# Nanobody mutations against a lasso peptide biosynthesis chaperone

The target is a PqqD family chaperone of lasso peptide biosynthesis, from *Actinomyces*.

Target sequence: MANKKAAPLRVQTDYGEVALAPKSGKYWHLNSTAAQILDELQSGGDARSATDALVATYGISAEQASRDVASTIASLHREGLV

Starting nanobody (both chains are numbered sequentially, without an antibody scheme): QVQLVESGGGLVQAGGSLRLSCTASGRTSGIVFMAWFRQAPGKEREFLATVSWSGTRTYYMDSVKGRFTISRDKGKNTVYLQMDSLKPEDTAVYYCTALRVGEDLTPYWGQGTQVTVSS

The predicted pose of the binder on its target:
């Protein structure tokens, strides 16, 4: 897995959470779902544990949470945040 | 438009110190963060540190934590990077950036200032 990569900078602002992708120097808005998924991945988790976390937080089905996790991880990869 | 001008770069021996400064001008209202990046020859641009406009929140990458200090001059549109215990590996062009509030999170970039650390 991505293990030695510098973690993105994450800062709370008046406009919500903003993440900085260190290699590109680009900033991204990070909604609460993406923030939770990124928290889990940075804690050593994976897609499965992130899915469980979303189910616990939002009360949605595991199927829906799994799709949301997959979509979000793909976006985070494109943005250089994972 | 925001213009950023870095200064304070130069040649210094390993173990030495330099203080970089960056002054923002133009449409500076709404700046929420200023940051420093660097780029060594043949390497990708590297984020180093950021400070909130209020000056109360700072973040550092592990590679520079404890050696570099970012700060802001209250009452001026200037950010500083104090660089101590410099190593040859710190040789790079150093860039200042500023992020203005908004949905567009594309920061402004300065032209850069060269720092060269000799052994």
């Amino acid at each position: 897995m991505a293990n030695k990569k510098a973690a993105p900078l994450r800062v709370q602002t008046d406009y919500g959470e903003v993440a900085l992708a260190p290699k590109s120097g680009k900033y991204w808005h990070l909604n609460s779902t993406a923030a939770q998924i990124l928290d889990e991945l940075q804690s050593g988790g994976d897609a499965r544990s992130a899915t469980d976390a979303l189910v616990a937080t939002y009360g949605i089905s595991a199927e829906q949470a799994s799709r949301d996790v997959a979509s979000t991880i793909a976006s985070l990869h494109r943005e250089g945040l994972v | 438009q925001v213009q950023l001008v870095e200064s304070g770069g130069g040649l210094v021996q390993a173990g030495g110190s330099l203080r970089l400064s960056c002054t923002a001008s133009g449409r500076t209202s709404g700046i929420v963060f200023m940051a420093w990046f660097r780029q060594a020859p043949g390497k990708e641009r590297e984020f180093l540190a950021t400070v909130s406009w209020s000056g109360t929140r700072t973040y550092y990458m592990d590679s520079v934590k404890g050696r570099f200090t970012i700060s802001r001059d209250k009452g001026k549109n200037t950010v500083y990077l104090q660089m101590d215990s410099l190593k040859p590996e710190d040789t790079a062009v150093y860039y200042c950036t500023a992020l203005r509030v908004g949905e567009d999170l594309t920061p402004y970039w300065g032209q850069g200032t060269q720092v060269t650390v000799s052994s």

All structures here are predictions, and every binding outcome comes from scoring their interfaces rather than from measurement.

## Trial 1: Phe33→Asp, Val101→Ile

With Phe33→Asp in CDR1 and Val101→Ile in CDR3, computed binding went down relative to the starting design, which remained the template. Phe33 had rested on target Val11, and Val101 on target Tyr15. The variant could not be placed reliably on the target. A carboxylate beside a valine seems the likelier problem, but the two mutations were not separated.

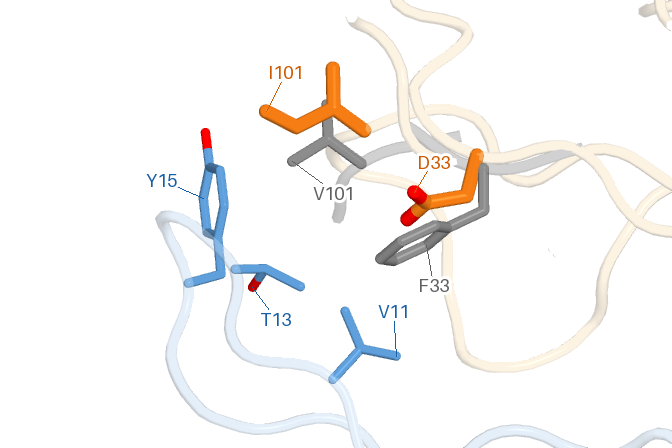
Phe33→Asp and Val101→Ile laid onto the template's pose near target Val11, Thr13 and Tyr15, with old side chains gray, new ones orange and target residues blue. Throughout, dashed lines are the polar contacts of just the one model drawn; the discussion ignores those that don't recur across predictions.

## Trial 2: Phe33→Tyr, Tyr59→Ser, Leu99→Phe, Leu105→Tyr

The combination of Phe33→Tyr, Tyr59→Ser in CDR2, and Leu99→Phe and Leu105→Tyr in CDR3 scored below the template. Leu105 had lain against target Val18, Tyr27, Trp28 and His29, with Leu99 also on that tyrosine, while Tyr59 only grazed target Leu9. No dependable pose emerged. Rings in place of both leucines may have crowded this largely aromatic patch.

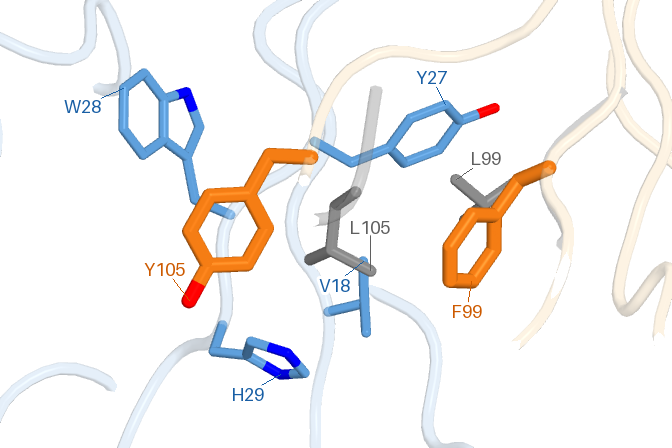
Leu105→Tyr and Leu99→Phe overlaid on the template's pose, with target Val18, Tyr27, Trp28 and His29.

## Trial 3: Phe33→Tyr, Leu99→Tyr

Computed binding fell with Phe33→Tyr and Leu99→Tyr. The original side chains had made nonpolar contacts with target Val11 and Tyr27, respectively. Each tyrosine brought a hydroxyl that would need water or a hydrogen-bond partner, and position 99 also grew bulkier. Either could have mattered, but the predicted placement was too uncertain to tell.

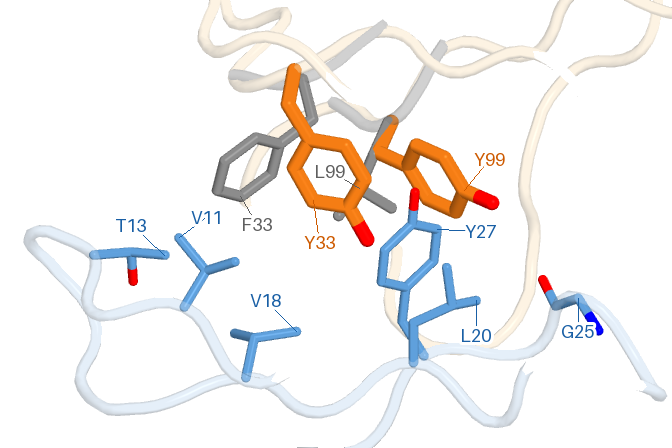
Phe33→Tyr and Leu99→Tyr on the template's pose, near target Val11, Val18, Leu20 and Tyr27.

## Trial 4: Thr97→Tyr, Pro107→Phe

Thr97→Tyr and Pro107→Phe, at opposite ends of CDR3, also scored below the template. Thr97 had made no consistent contact, and Pro107 only brushed target Tyr27, so lost contacts hardly explain the result. The variant had no convincing pose; perhaps the large rings, or the loss of proline's rigidity, disturbed the base of the loop.

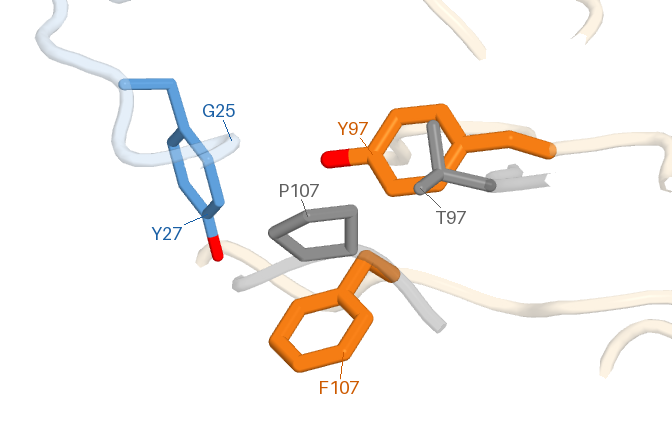
Thr97→Tyr and Pro107→Phe with target Gly25 and Tyr27.

## Trial 5: Thr50→Asn, Tyr59→Ile, Gly102→Asn, Leu105→Pro

Pairing Thr50→Asn and Tyr59→Ile in CDR2 with Gly102→Asn and Leu105→Pro in CDR3 lowered computed binding. Thr50 had sat against target Leu9, while Tyr59 and Gly102 lightly touched target Leu9 and His29, respectively. Proline could not be expected to reproduce leucine's reach across target Val18 and Tyr27 to His29. With the binder's position unresolved, however, no single mutation could be blamed.

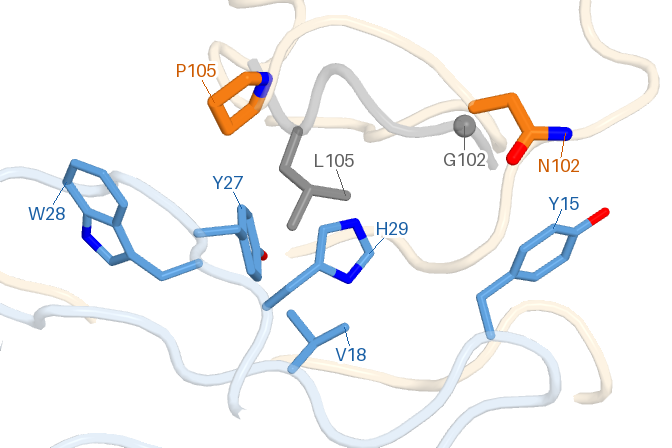
Leu105→Pro and Gly102→Asn superposed on the template's pose, beside target Tyr15, Val18, Tyr27, Trp28 and His29.

## Trial 6: Val101→Leu, Leu105→Asn

The variant carrying Val101→Leu and Leu105→Asn scored below the template. Leucine preserved the nonpolar character that Val101 had offered target Tyr15. Asparagine, though roughly leucine's shape, put a polar amide at the position facing target Val18, Tyr27 and Trp28. That mismatch is plausible as a cause, although there was no trustworthy complex to inspect.

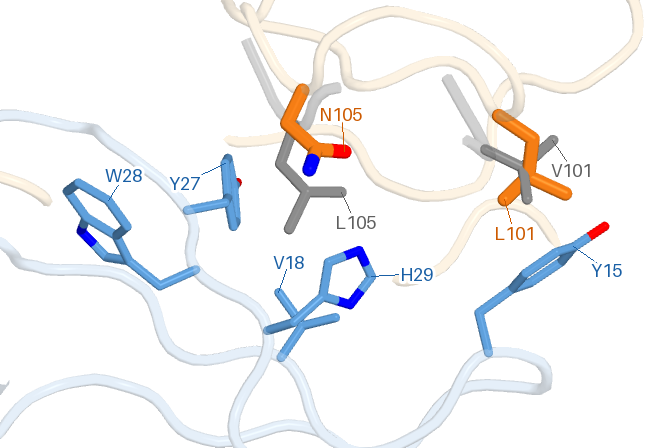
Leu105→Asn and Val101→Leu laid onto the template's pose, with target Tyr15, Val18, Tyr27, Trp28 and His29.

## Trial 7: Leu99→Val, Leu105→Phe

Computed binding went down with Leu99→Val and Leu105→Phe. Both leucines had touched target Tyr27, and both replacements were hydrophobic, one shorter and the other larger and flat. Even so, the prediction settled on no clear pose, suggesting that shape matters here as well as hydrophobicity.

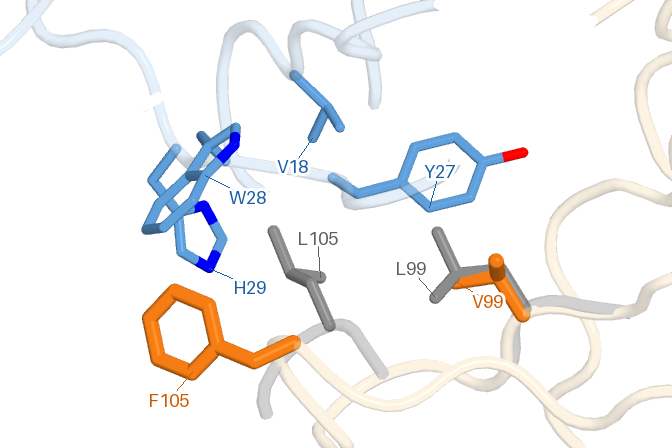
Leu105→Phe and Leu99→Val on the template's pose, against target Val18, Tyr27, Trp28 and His29.

## Trial 8: Val32→Ile, Ala35→Gly, Ser52→Val, Arg57→Asp

With Val32→Ile and Ala35→Gly in CDR1, and Ser52→Val and Arg57→Asp in CDR2, computed binding went up sharply. This became the template, and all four mutations were carried forward.

Neither Val32 nor Ser52 had held a consistent contact. Now Ile32 lay against target Val11, Thr13 and Val18, and Val52 against target Leu9 and Val11. Gly35 gave up alanine's faint contact with target Tyr27, and Asp57 just reached target Leu9, which arginine had not steadily touched. Elsewhere, the binder's Phe33 gained target Leu20, and framework residues Phe47 and Met61 gained target Ser24 and Lys23, respectively. Fuller burial of the target's aliphatic side chains is the natural reading, but the credit belongs to the set.

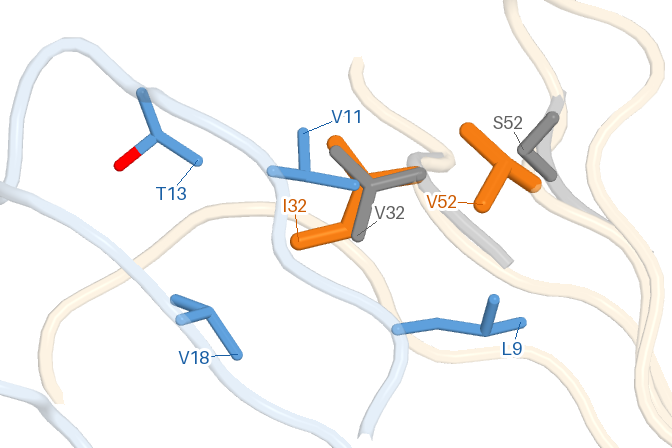
Val32→Ile and Ser52→Val with target Leu9, Val11, Thr13 and Val18, the old binder laid onto the new pose.

## Trial 9: Ile32→Val, Val52→Trp

Ile32→Val together with Val52→Trp scored far below the new template. The reversion shortened the side chain that had spanned target Val11, Thr13 and Val18, while tryptophan put a large indole where valine had met target Leu9 and Val11. The pose became uncertain, as might follow from underfilling one spot or overfilling the other.

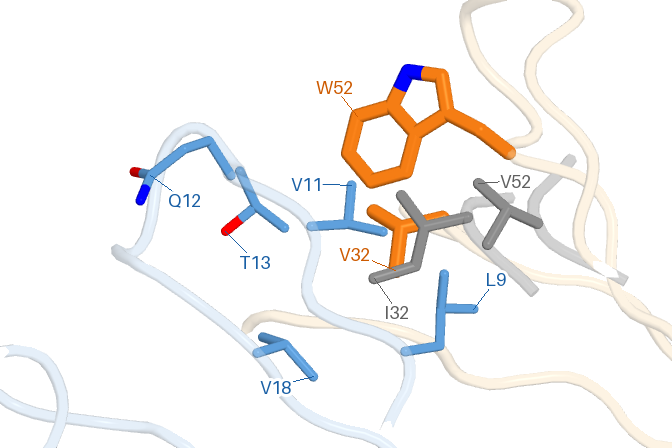
Val52→Trp and Ile32→Val near target Leu9, Val11, Thr13 and Val18.

## Trial 10: Phe33→Tyr, Pro107→Met

Computed binding dropped steeply with Phe33→Tyr and Pro107→Met. In this template Phe33 sat among target Leu9, Val11, Leu20 and Tyr27, and Pro107 leaned on the same tyrosine. A hydroxyl in that nonpolar setting could be costly, as could a more flexible CDR3. No reliable placement was available to distinguish the two.

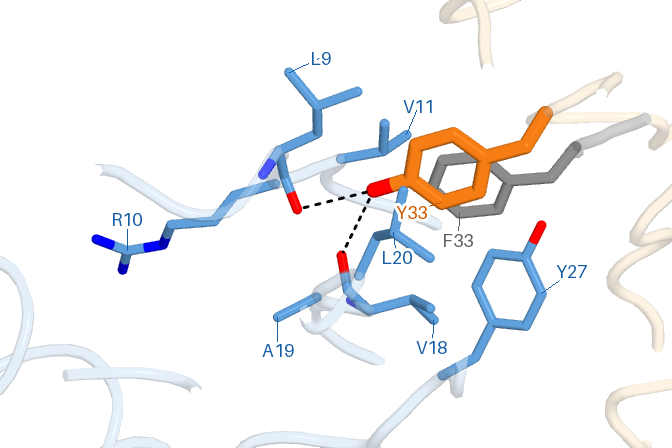
Phe33→Tyr amid target Leu9, Val11, Val18, Leu20 and Tyr27.

## Trial 11: Phe33→Leu, Asp57→Arg, Leu105→Pro, Thr106→Glu

Phe33→Leu, Asp57→Arg, Leu105→Pro and Thr106→Glu together scored below the template. The binder shifted on the target. Leu33 touched target Val11 and Thr13, losing phenylalanine's hold on Leu9, Leu20 and Tyr27, and the binder's Ile32 left its usual partners for target Tyr15. Pro105 lay against target Lys26 and Trp28, with a main-chain hydrogen bond to target Tyr27.

Other polar contacts appeared too. Arg57 hydrogen-bonded to the backbone of target Gln12, while the previously unengaged position 106 and framework Glu44 formed salt bridges with target Lys26 and Lys23, respectively. These apparently did not make up for the lost hydrophobic packing.

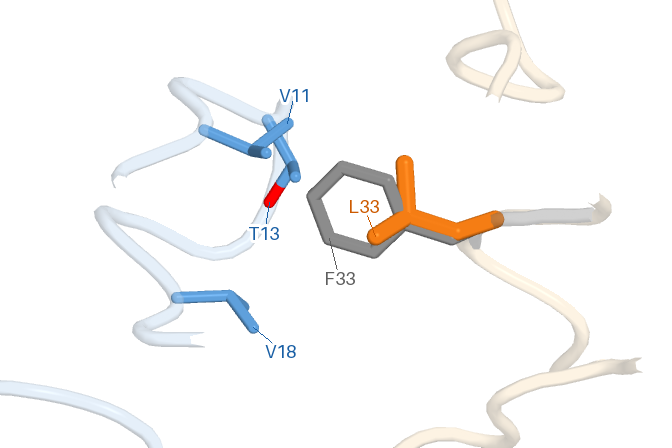
Phe33→Leu with target Val11, Thr13 and Val18, the old binder superposed on the new pose.

## Trial 12: Phe33→Trp, Leu99→Lys

Phe33→Trp and Leu99→Lys sent computed binding down a long way. Tryptophan needed more room than phenylalanine had occupied between target Leu9, Val11, Leu20 and Tyr27, and lysine brought a charge where leucine had covered that tyrosine. Both are plausible liabilities, but the model gave no firm pose in which to check them.

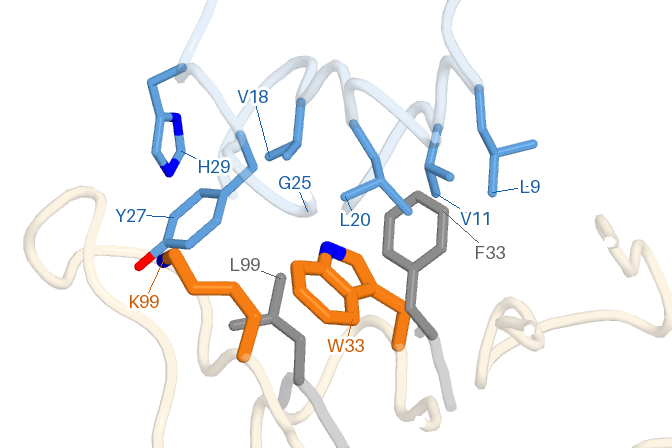
Phe33→Trp and Leu99→Lys near target Leu9, Val11, Leu20 and Tyr27.

## Trial 13: Ile32→Leu, Phe33→Val, Val52→His, Leu105→Met

A variant with Ile32→Leu, Phe33→Val, Val52→His and Leu105→Met scored far below the template. The first three positions had all converged on target Val11, and the mutations changed their branching, size and polarity at once. Methionine offered a floppier chain to the patch around target Trp28. The complex was poorly defined, so even the conservative substitutions could not be judged individually.

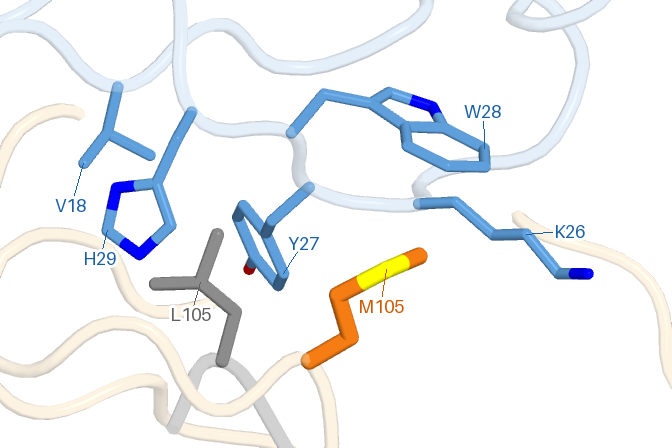
Leu105→Met overlaid on the template's pose, with target Val18, Tyr27, Trp28 and His29.

## Trial 14: Ile32→Val, Val101→Ile, Gly102→Ser, Leu105→Gly

Computed binding fell heavily with Ile32→Val, Val101→Ile, Gly102→Ser and Leu105→Gly. Val101 had contacted target Thr13 and Tyr15, and Gly102 had skimmed target Tyr15 and His29. Both positions grew, while Ile32 shrank and Leu105 lost its side chain altogether. Those last two had shared target Val18, so stripping its cover may explain why no stable placement was found.

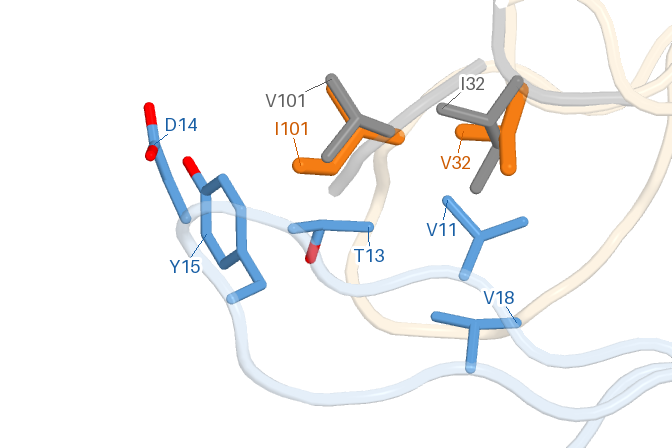
Ile32→Val and Val101→Ile on the template's pose, near target Val11, Thr13, Tyr15 and Val18.

## Trial 15: Phe33→Tyr, Leu99→Val

The pair Phe33→Tyr and Leu99→Val scored far below the template. Tyr33 kept target Leu9, Val11 and Tyr27, exchanged Leu20 for Val18, and hydrogen-bonded to that valine's backbone. Val99 still touched target Tyr27. However, the binder's Ile32 lost target Val11 and Val18, and Phe47 lost target Ser24. The new hydrogen bond seems to have come with looser packing around it, though either mutation could have been responsible.

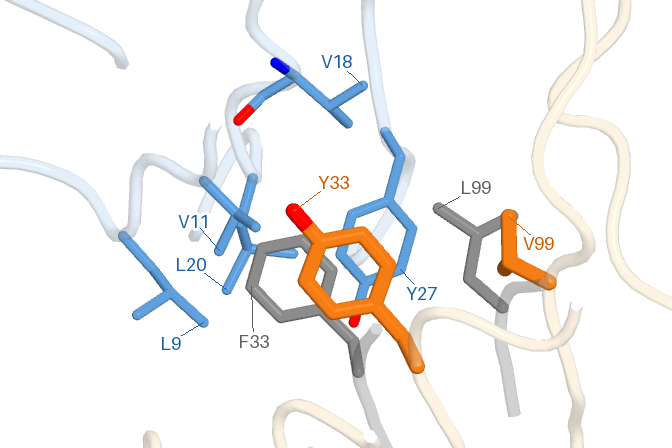
Phe33→Tyr and Leu99→Val with target Leu9, Val11, Val18, Leu20 and Tyr27.

## Trial 16: Phe33→Leu, Asp57→Ser, Tyr59→Trp, Leu99→Asn

Combining Phe33→Leu, Asp57→Ser, Tyr59→Trp and Leu99→Asn drove computed binding sharply down. Asp57 had been marginal, but Tyr59 had rested on target Leu9 and Pro22, where tryptophan might not fit. Leu33 and Asn99 offered less nonpolar surface to target Tyr27 than their predecessors. Without a credible pose, these explanations remained conjecture.

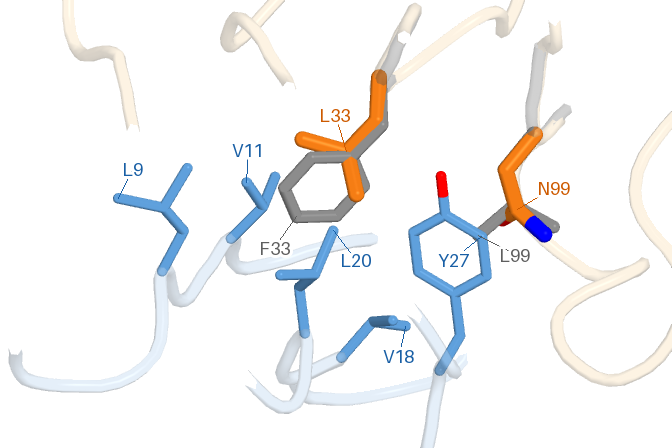
Phe33→Leu and Leu99→Asn laid onto the template's pose, near target Leu9, Val11, Leu20 and Tyr27.

## Trial 17: Tyr59→His, Glu103→Lys

Tyr59→His in CDR2 with Glu103→Lys in CDR3 scored above the template and replaced it, so both mutations were carried forward. His59 retained tyrosine's contacts with target Leu9 and Pro22, added Leu20, and hydrogen-bonded to the backbone of that proline. A compact ring with a hydrogen-bond donor appears to suit this target loop.

Lys103, like the glutamate, lay against target Tyr15 and bonded through its own backbone to target His29. The binder's Pro107 lost target Tyr27. The contacts point toward histidine as the source of the gain, but the charge reversal may also have contributed.

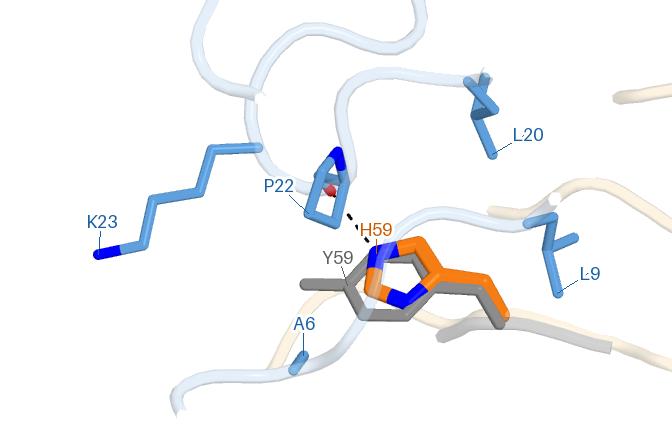
Tyr59→His beside target Leu9, Leu20, Pro22 and Lys23.

## Trial 18: Phe33→Tyr, Lys103→Thr

Computed binding went down with Phe33→Tyr and Lys103→Thr. Tyr33 kept all of phenylalanine's partners, added target Val18, and hydrogen-bonded to the backbones of target Leu9 and Val18. Thr103 preserved lysine's contacts, and Pro107 regained target Tyr27. The contacts therefore do not explain the decline. The cost of desolvating the tyrosine hydroxyl is one possibility, and the loss of lysine's charge another.

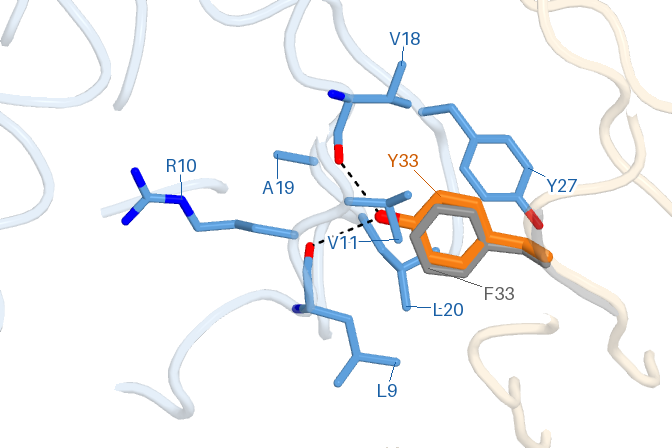
Phe33→Tyr surrounded by target Leu9, Val11, Val18, Leu20 and Tyr27.

## Trial 19: Phe33→Trp, Leu99→Ala

With Phe33→Trp and Leu99→Ala, the design scored far below the template. Both original residues had touched target Tyr27, and shrinking one evidently did not compensate for enlarging the other. The binder could not be positioned with confidence. The indole may have been too large beside target Leu9, Val11 and Leu20, or alanine too short to cover the tyrosine.

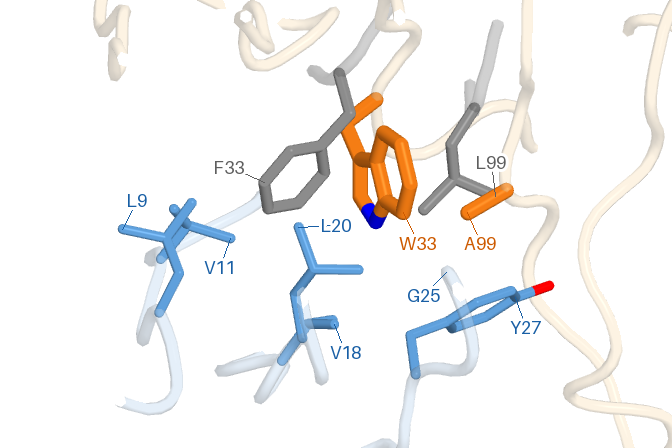
Phe33→Trp and Leu99→Ala with target Leu9, Val11, Leu20 and Tyr27.

## The resulting design

The best design was that of trial 17, which had a confidently predicted interface and scored far above the start. It carried Val32→Ile, Ala35→Gly, Ser52→Val, Arg57→Asp, Tyr59→His and Glu103→Lys.

Final sequence: QVQLVESGGGLVQAGGSLRLSCTASGRTSGIIFMGWFRQAPGKEREFLATVVWSGTDTHYMDSVKGRFTISRDKGKNTVYLQMDSLKPEDTAVYYCTALRVGKDLTPYWGQGTQVTVSS

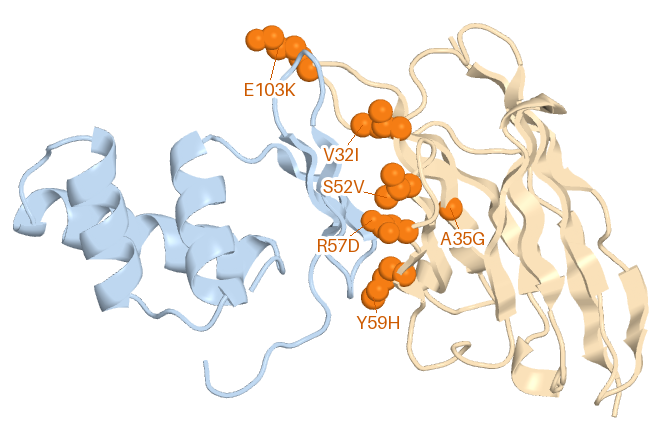
The final complex, with the target pale blue, the binder pale orange and side chains that differ from the start as orange spheres.

## What this target wants from a binder

The predictions favor close-fitting nonpolar side chains over the target's strand residues Val11, Val18, Leu20 and Tyr27, and over its nearby Leu9. The binder supplied these with a central Phe33 flanked by the branched Ile32 and Val52, plus Leu99 on target Tyr27 and Leu105 reaching from target Val18 to Trp28 and His29. Every variant that replaced one of these residues scored lower, though always with other mutations present.

Around that core, the models favor Val101 against target Thr13 and Tyr15, and a compact, hydrogen-bonding His59 at target Pro22. Thr50 touched target Leu20, while framework Phe37, Phe47 and Met61 covered target Lys23 to Gly25. Position 103 kept its contacts as glutamate, lysine or threonine, with lysine in the best design.

The predictions argue against charged or polar groups in the core, larger rings at positions 33, 52, 99 and 105, and trimming the side chains that fill it. Extra hydrogen bonds and salt bridges did not guarantee a gain: computed binding rose only where the hydrophobic packing was kept or extended.